The starting design was a helical minibinder of 82 residues, modelled against a polyketide cyclase from Enterococcaceae.

Target sequence: MKRVSKIEWEMGSNIKKVWETVTNLDDCDWRSDLSKIEKINEQKFIEHFKSGGQTTFVITDKEFCKKYCFDMENKFFIGTWTGIFIKLDTQKTKLIFSEELNIKNPFIWALSFLVMNLKRIQKEYMQDLERKLSHD

Starting binder sequence: QKISPKQKRLLAVMLIFVAKFKDLRKELFPDEDEEEVEEEEEEVEEAEEKLEKAADSGNPDDLEEAVRVFQKVFGKILGRVR

Predicted complex (target, then binder):
């Protein structure tokens, strides 16, 4: 059973800087929701959340300054995340981030609407990124 | 002041989710150790108590606290996405 969410954001920063920040697995301090990132190998990493729990990510596409994709998985869901990067100007980048969750259990799928606000999570991510880039 | 009929239905729905989670928990987490199970059960019981208090009192402040605790407890259990 699916959940889908998409956000578009215009970042006032150079596309290479945006790309490097989003794809840097060694620096997650700008993420307000993470306690750490655990690298397993070149394509696989685990995000550990401050709220508790973790999600495993496998990179499926990484096209420099164009497209960044991964599969997501935890005990209750599998999903895909797609990030599109578009240069608007030397100091302007458009971001189109989307995700699709496939939740195996119908009870968990229903519960997720009460406790997991996908749009708010996407907005918090973009606000954290914007804050990080404005201080660089 | 009192919570609305729609808010009472939300409380009833959330209590149904708590009851169902308790029933399904062993199927969802068959291999958890006893400390993890006990900690989660305590948190779920707290959420249930807050929901029941709000249903009994009809107080909007109790509703707000019950919803906050429910989302905190079950949000932790379900995890997050990027």
């Amino acid at each position: 059973m699916k959940r889908v969410s998409k956000i578009e954001w215009e970042m006032g920063s150079n596309i290479k800087k945006v790309w490097e920040t989003v794809t840097n697995l060694d620096d997650c301090d700008w993420r307000s929701d993470l306690s750490k990132i655990e690298k397993i190998n070149e394509q696989k990493f685990i995000e550990h959340f401050k709220s508790g729990g973790q999600t495993t990510f496998v990179i499926t596409d990484k096209e420099f300054c164009k497209k960044y994709c991964f599969d997501m998985e935890n005990k209750f869901f599998i999903g895909t995340w797609t990030g599109i990067f578009i240069k608007l100007d030397t100091q302007k980048t458009k971001l189109i981030f989307s995700e699709e969750l496939n939740i195996k259990n119908p009870f968990i799928w229903a519960l997720s609407f009460l406790v997991m606000n996908l749009k708010r999570i996407q907005k918090e991510y973009m606000q954290d990124l914007e804050r990080k880039l404005s201080h660089d | 002041q009192k919570i609305s009929p729609k808010q009472k239905r939300l409380l009833a729905v959330m209590l149904i989710f708590v009851a169902k989670f308790k029933d399904l928990r062993k199927e969802l987490f068959p291999d958890e150790d006893e400390e993890e199970v006990e900690e989660e059960e305590e948190e779920v019981e707290e959420a249930e108590e807050k929901l029941e208090k709000a249903a009994d009192s009809g107080n909007p402040d109790d509703l707000e606290e019950a919803v906050r605790v429910f989302q905190k407890v079950f949000g932790k259990i379900l995890g997050r996405v990027r």

The binder's first and third helices lay against a hydrophobic helical stretch of the target. From the first, Phe17, Lys20, Phe21 and Leu24 gathered around target Phe107; from the third, Phe70, Phe74 and Leu78 met target Leu111 and its neighbours. The binder's tail, Arg80, Val81 and Arg82, reached in among the target's strands and helices. All structures and binding effects described here, however plausible, were computed rather than measured. Each variant was compared with the parent sequence, the best design at that point.

## Gly75Phe and Ile77Phe

For binding to the target, Gly75Phe with Ile77Phe was predicted to be severely detrimental. In the binder's third helix, Gly75 had only grazed target Val115, and Ile77 target Phe76. The variant could not be placed reliably, perhaps because one or both rings lacked room.

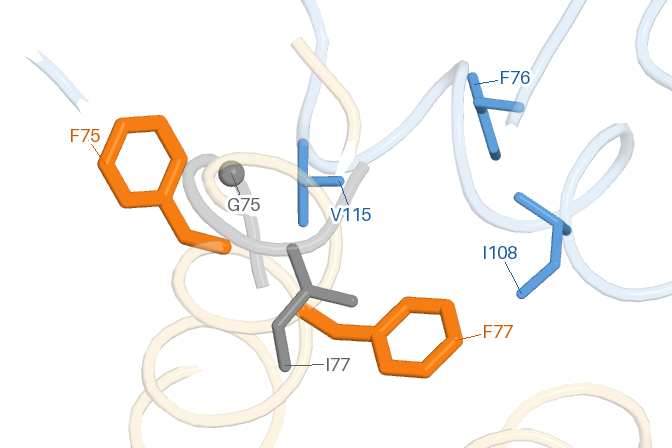
Gly75Phe and Ile77Phe near target Phe76, Ile108 and Val115, with old side chains gray, new ones orange and target residues blue. These views use one predicted model apiece and draw its polar contacts as dashes; some don't hold up in repeat predictions, and the text doesn't count them.

## Gln71Ile and Arg80Gly

The computed outcome of Gln71Ile with Arg80Gly was essentially no change. Ile71, in the third helix, lost the hydrogen bond to the backbone of target Leu114. Gly80 gave up arginine's packing and its salt bridges to target Asp33 and Glu124, but kept a backbone hydrogen bond to target Thr55. Those salt bridges therefore seemed dispensable, although new packing by binder Lys76 and Ile77 may have compensated.

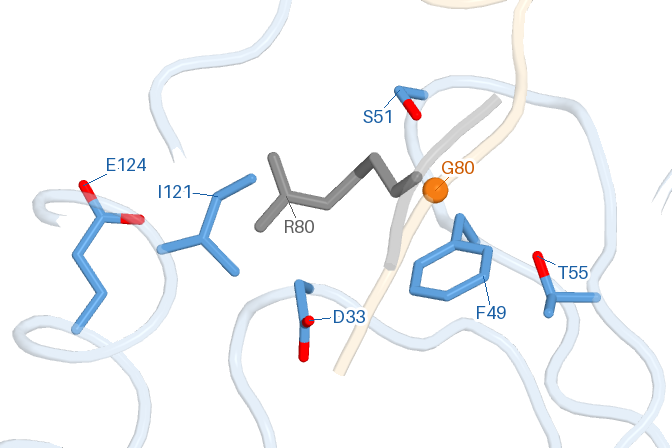
Arg80Gly with target Asp33, Phe49, Ser51, Thr55, Ile121 and Glu124.

## Lys76Arg

The Lys76Arg variant was expected to bind far less avidly than the parent sequence. Lys76, in the third helix, had brushed target Ser51 and Gly52, whereas arginine found no lasting contact. Binder Leu78 also lost its backbone hydrogen bond to target Asn74, and the tail shed some contacts. Despite its matching charge, the broader side chain may have disturbed this end of the binder, though the contacts hardly explained so large a loss.

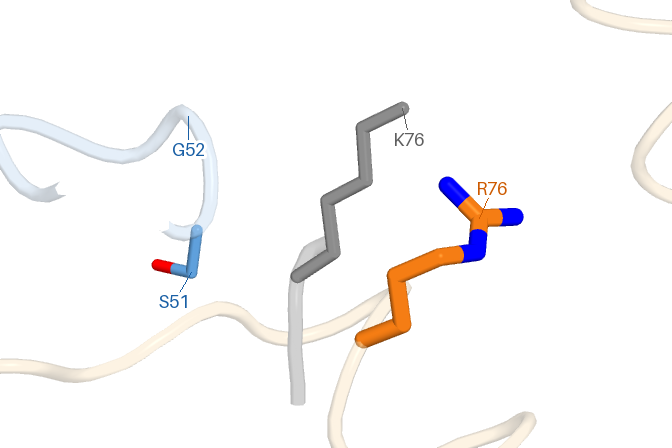
Lys76Arg beside target Ser51 and Gly52.

## Phe74Thr and Lys76Phe

With Phe74Thr and Lys76Phe in place, predicted binding fell steeply. No dependable complex emerged. Threonine, small and poorly suited to helices, replaced a ring that had rested on target Leu111, while a rigid ring replaced the flexible lysine near target Ser51. Either could have been responsible.

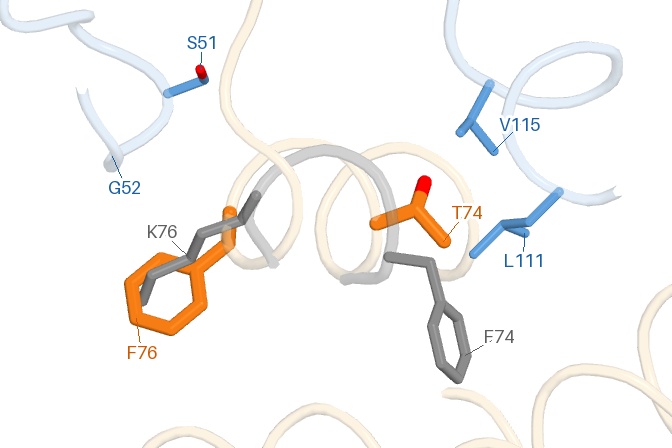
Phe74Thr and Lys76Phe with target Ser51, Gly52, Leu111 and Val115.

## Arg80Val and Arg82Met

Arg80Val and Arg82Met rendered the modelled binder less sticky toward the target. Arg82 had formed a salt bridge with target Glu47 and lain against target Phe57, Phe70, Trp81 and Tyr125; methionine packed only on target Glu99. Val80 made just a backbone hydrogen bond to target Ser51. Since glycine had been tolerated at position 80, Arg82Met was the likelier cause, as methionine could not supply the positive charge suited to an acid among aromatic rings.

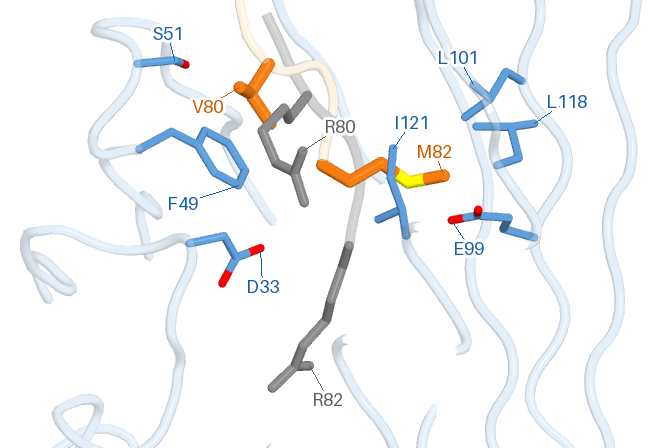
Arg80Val and Arg82Met with target Asp33, Phe49, Ser51, Glu99, Leu101, Leu118 and Ile121.

## Val81Leu and Arg82Ile

The predicted affinity of the Val81Leu and Arg82Ile variant came out far behind that of the parent sequence. Its position on the target was uncertain. Leucine may have fitted poorly where Val81 had nestled among target Phe77, Leu101, Met116 and Ile121, and isoleucine could not pair with target Glu47.

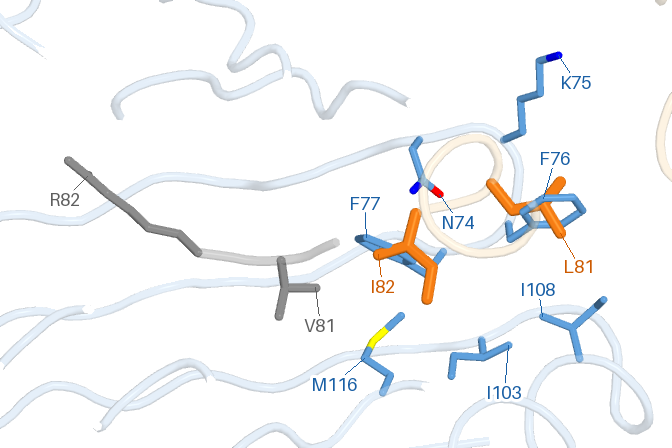
Val81Leu and Arg82Ile, overlaid on the earlier design's pose, with target Asn74, Lys75, Phe76, Phe77, Ile103, Ile108 and Met116.

## Phe21Leu and Phe74Ile

In the model, Phe21Leu with Phe74Ile was strongly detrimental to binding. The rings had covered target Phe107 and Leu111, respectively, and the variant found no convincing placement. Both replacements were hydrophobic, suggesting that size or ring shape mattered at one or both sites.

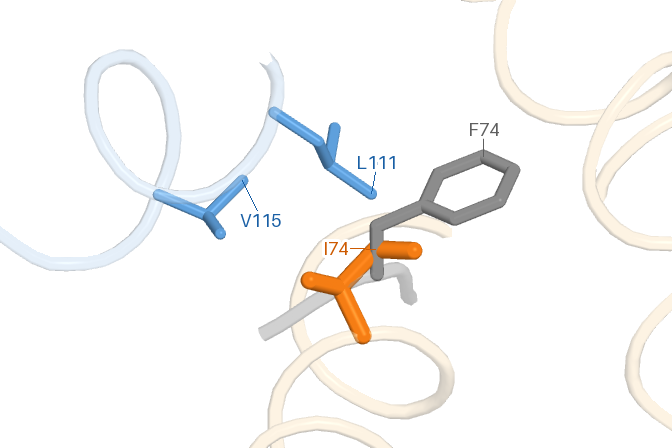
Phe74Ile beside target Leu111 and Val115.

## Val81Pro

The predicted outcome of Val81Pro for engagement of the target was an improvement. Proline kept valine's partners and also reached target Met72, Glu99 and Leu118, while binder Phe74 gained packing on target Val115. Its compact ring probably suited this largely hydrophobic pocket and may have stiffened the tail in a useful shape. Although Arg82 lost a hydrogen bond to the backbone of target Val22, this variant became the parent sequence.

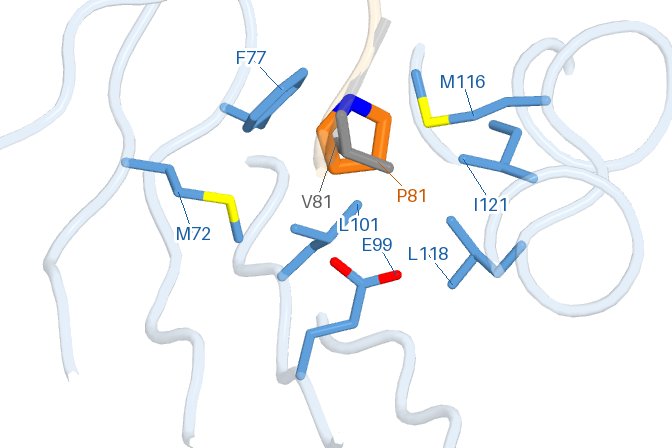
Val81Pro among target Met72, Phe77, Glu99, Leu101, Met116, Leu118 and Ile121.

## Asp61Ala and Arg80Met

The Asp61Ala and Arg80Met variant was expected to bind about as well as the parent sequence. Position 61, in the third helix, stayed clear of the target. Met80 lost the salt bridges but kept target Phe49, Ile121 and Thr55 as partners and added target Met116, so hydrophobic packing may have offset the missing charge. The pair was not retained.

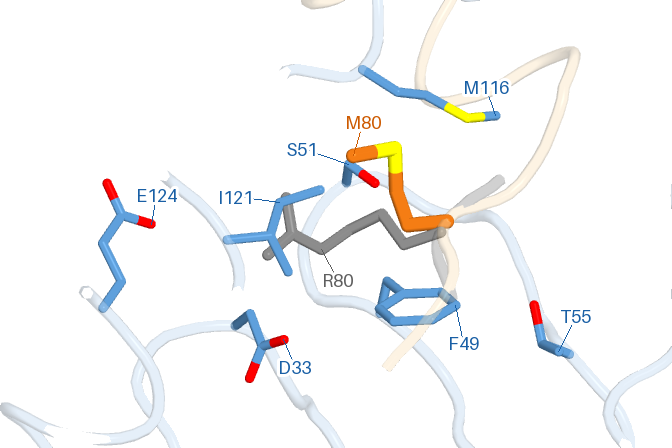
Arg80Met with target Asp33, Phe49, Ser51, Thr55, Met116, Ile121 and Glu124.

## Gln71Arg

With Gln71Arg in place, computed binding stayed level. Like glutamine, arginine hydrogen-bonded to the backbone of target Leu114 and lay against target Val115. The longer donor apparently added nothing, and Gln71 remained.

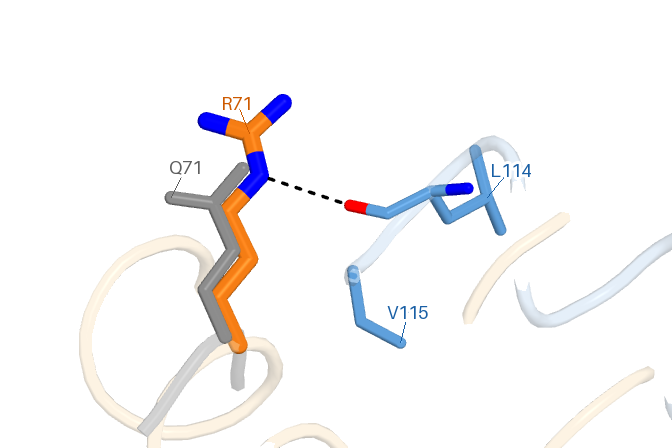
Gln71Arg beside target Leu114 and Val115.

## Leu28Ser

Leu28Ser left the modelled binder no more or less sticky. Leucine, in the first helix, had touched target Phe107 and Ile108; serine made no persistent contact. Binder Phe21 and Leu24 picked up target Ile108, possibly covering the vacancy. Leu28 was kept.

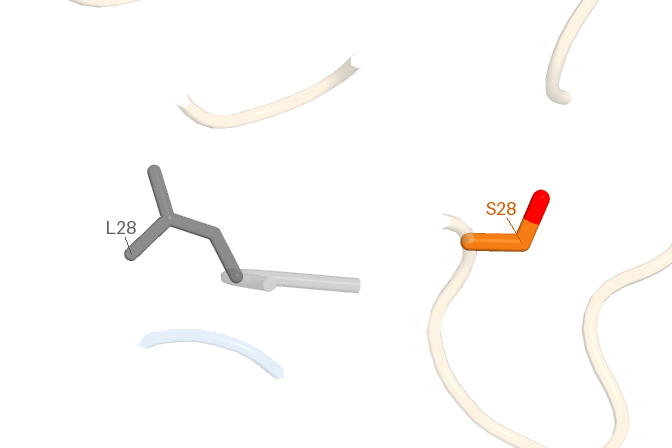
Leu28Ser, with the old binder overlaid on the new pose and no target residue near enough to draw.

## Leu78Phe and Pro81Ile

The computed affinity of the Leu78Phe and Pro81Ile variant trailed the parent sequence by a wide margin. No reliable arrangement was found. Leu78, in the third helix, had fitted against target Ile108, Leu111 and Ser112, and Pro81 had been closely surrounded, so extra bulk at either site may have prevented docking.

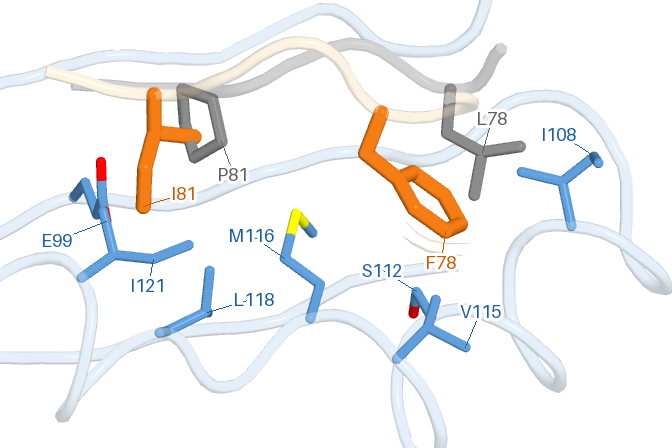
Leu78Phe and Pro81Ile with target Glu99, Ile108, Ser112, Val115, Met116, Leu118 and Ile121.

## Glu32Gln and Pro81Asn

Glu32Gln with Pro81Asn was predicted to be highly detrimental to binding. The complex was again poorly defined. Glutamine removed the charge with which loop residue Glu32 had paired with target Lys75, and asparagine brought a polar amide to a mostly nonpolar pocket. Their effects could not be separated.

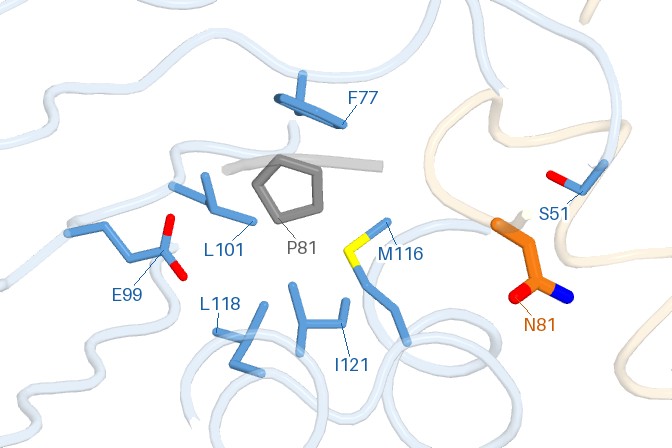
Pro81Asn, overlaid on the earlier design's pose, with target Ser51, Phe77, Glu99, Leu101, Met116, Leu118 and Ile121.

## Glu40Gln and Arg80Met

The modelled outcome of Glu40Gln with Arg80Met was a gain in binding. Met80 again traded salt bridges for packing on target Met116, and binder Leu28 gained a backbone hydrogen bond to target Lys75. Position 40, in the second helix, made no steady contact. Because Arg80Met had been neutral alongside Asp61Ala, with very similar contacts, neither replacement could be credited alone. Both entered the parent sequence.

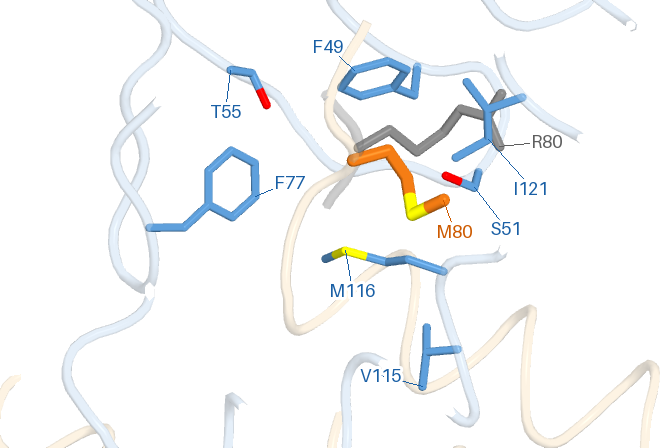
Arg80Met with target Phe49, Ser51, Thr55, Phe77, Val115, Met116 and Ile121.

## Gln71His

The Gln71His variant was predicted to bind about as avidly as the parent sequence. Histidine preserved the hydrogen bond to the backbone of target Leu114, and binder Phe70 lost contact with target Leu111 at no evident cost. The replacement was not adopted.

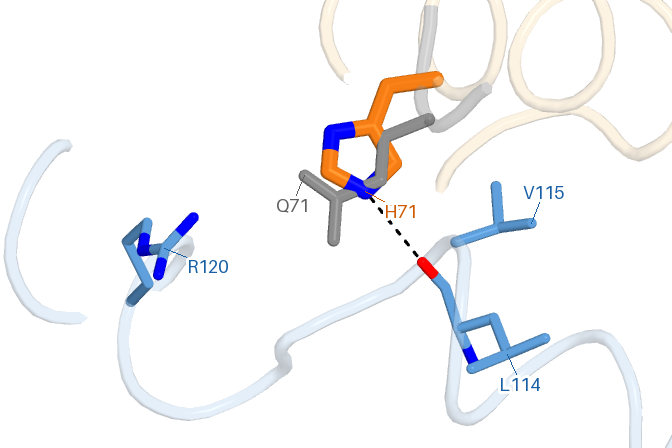
Gln71His near target Leu114, Val115 and Arg120.

## Gln71Arg and Arg82Asp

With Gln71Arg and Arg82Asp in place, predicted binding dropped sharply. Arg71 kept the bond to target Leu114, but Asp82 lost target Glu47 and the aromatic cluster and merely skimmed target Ser51. As Gln71Arg had been neutral in an earlier parent sequence, the likely cause was aspartate, too short for the site and charged like Glu47.

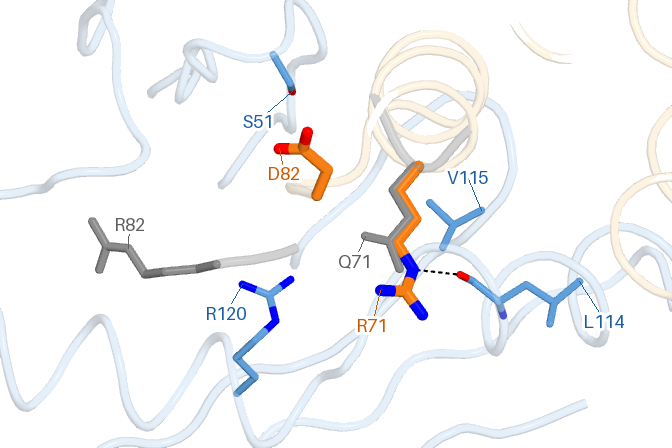
Gln71Arg and Arg82Asp, with the old binder overlaid on the new pose, near target Ser51, Leu114, Val115 and Arg120.

## Phe17Trp and Phe29Gln

Phe17Trp and Phe29Gln made the binder much less sticky in the model. Trp17, in the first helix, met the same target residues as phenylalanine: Phe107, Ala110, Leu111 and Leu114. Gln29, in the following loop, kept target Phe76 but released target Lys75, which paired with binder Glu32. These modest shifts did not account for the loss.

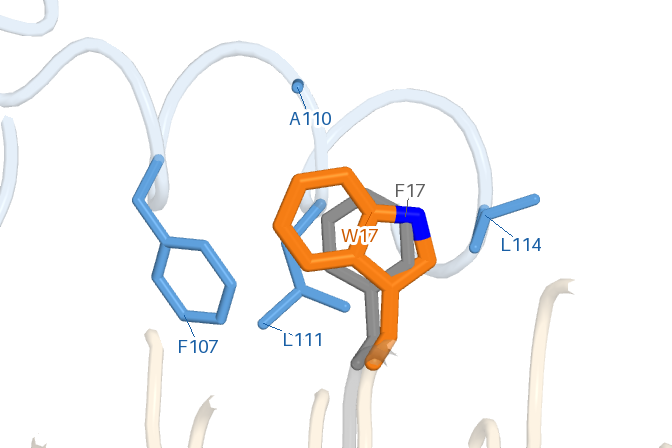
Phe17Trp against target Phe107, Ala110, Leu111 and Leu114.

## Gln71Arg in the Met80 background

Set against the parent sequence, the predicted affinity of the Gln71Arg variant came out even. The bond to target Leu114 persisted, and the positive charge of nearby target Arg120 brought no apparent penalty. Gln71 stayed, and the result further implicated Asp82 in the earlier pair.

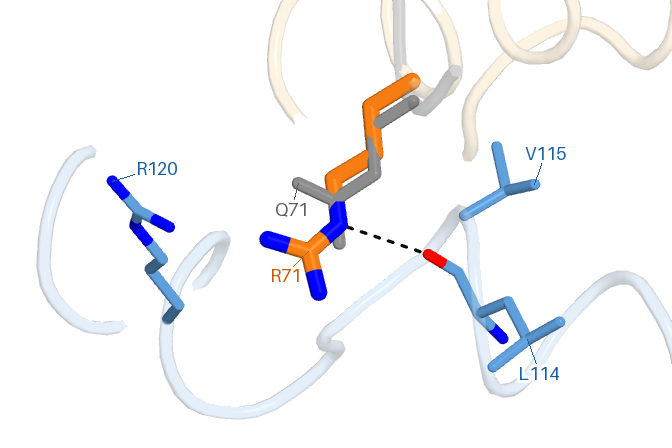
Gln71Arg near target Leu114, Val115 and Arg120.

## Phe29Gln and Gly75Ala

For binding to the target, Phe29Gln with Gly75Ala was predicted to be beneficial. Gln29 again retained target Phe76, while target Lys75 exchanged its hydrogen bond with binder Leu28 for a salt bridge with binder Glu32. Ala75 lightly touched target Ser51 and Val115 and may have steadied the third helix, as alanine generally does relative to glycine. Neither was tested alone, and both were kept. The tolerance of Gln29 here suggested that the bulkier Trp17 had caused the earlier loss.

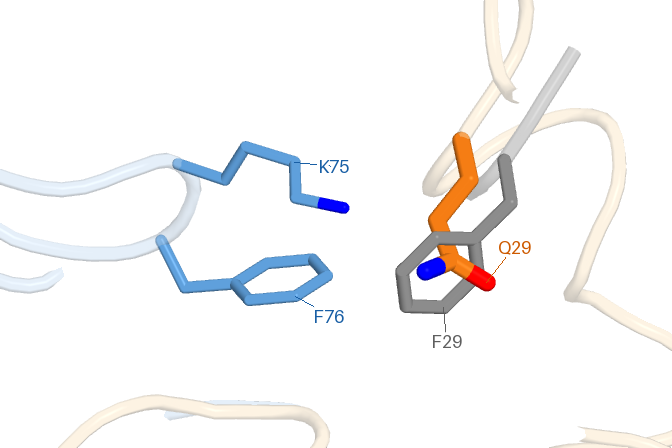
Phe29Gln beside target Lys75 and Phe76.

## The resulting design and the target's preferences

The best design overall carried Phe29Gln, Glu40Gln, Gly75Ala, Arg80Met and Val81Pro. It was predicted to bind far better than the starting design, through a confidently modelled interface.

Final binder sequence: QKISPKQKRLLAVMLIFVAKFKDLRKELQPDEDEEEVEEQEEEVEEAEEKLEKAADSGNPDDLEEAVRVFQKVFAKILGMPR

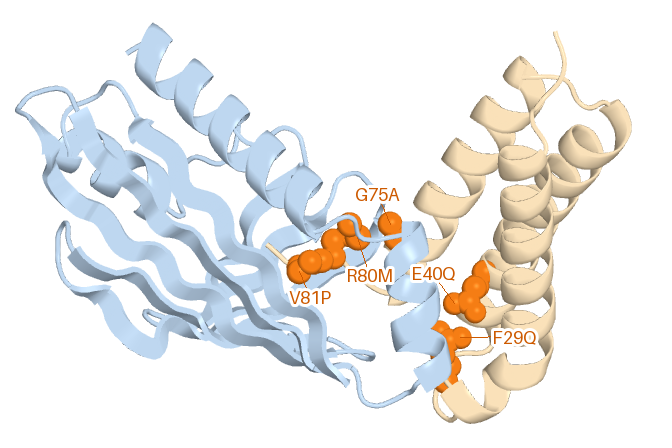
The final complex, with the target pale blue, the binder pale orange and side chains that differ from the start as orange spheres.

The predictions favored a hydrophobic face over the target's helical stretch from Phe107 to Val115, supplied by binder Phe17, Phe21, Phe70, Phe74 and Leu78. Variants that shrank the rings at 21 or 74, or enlarged residues 17 or 78, fared badly, although each carried a second replacement. Position 75 appeared to suit a small residue, and position 76 lysine rather than arginine. Position 71 accepted varied side chains, position 28 tolerated serine, and Glu32 offered a charge partner for target Lys75.

In the tail, the predictions favored methionine or arginine at 80, with its backbone bonded to target Thr55; compact proline at 81, against target Met72, Phe77, Leu101, Met116 and Ile121; and arginine at 82, paired with target Glu47 among aromatic rings. They argued against larger or polar residues at 81, and against nonpolar or acidic residues at 82.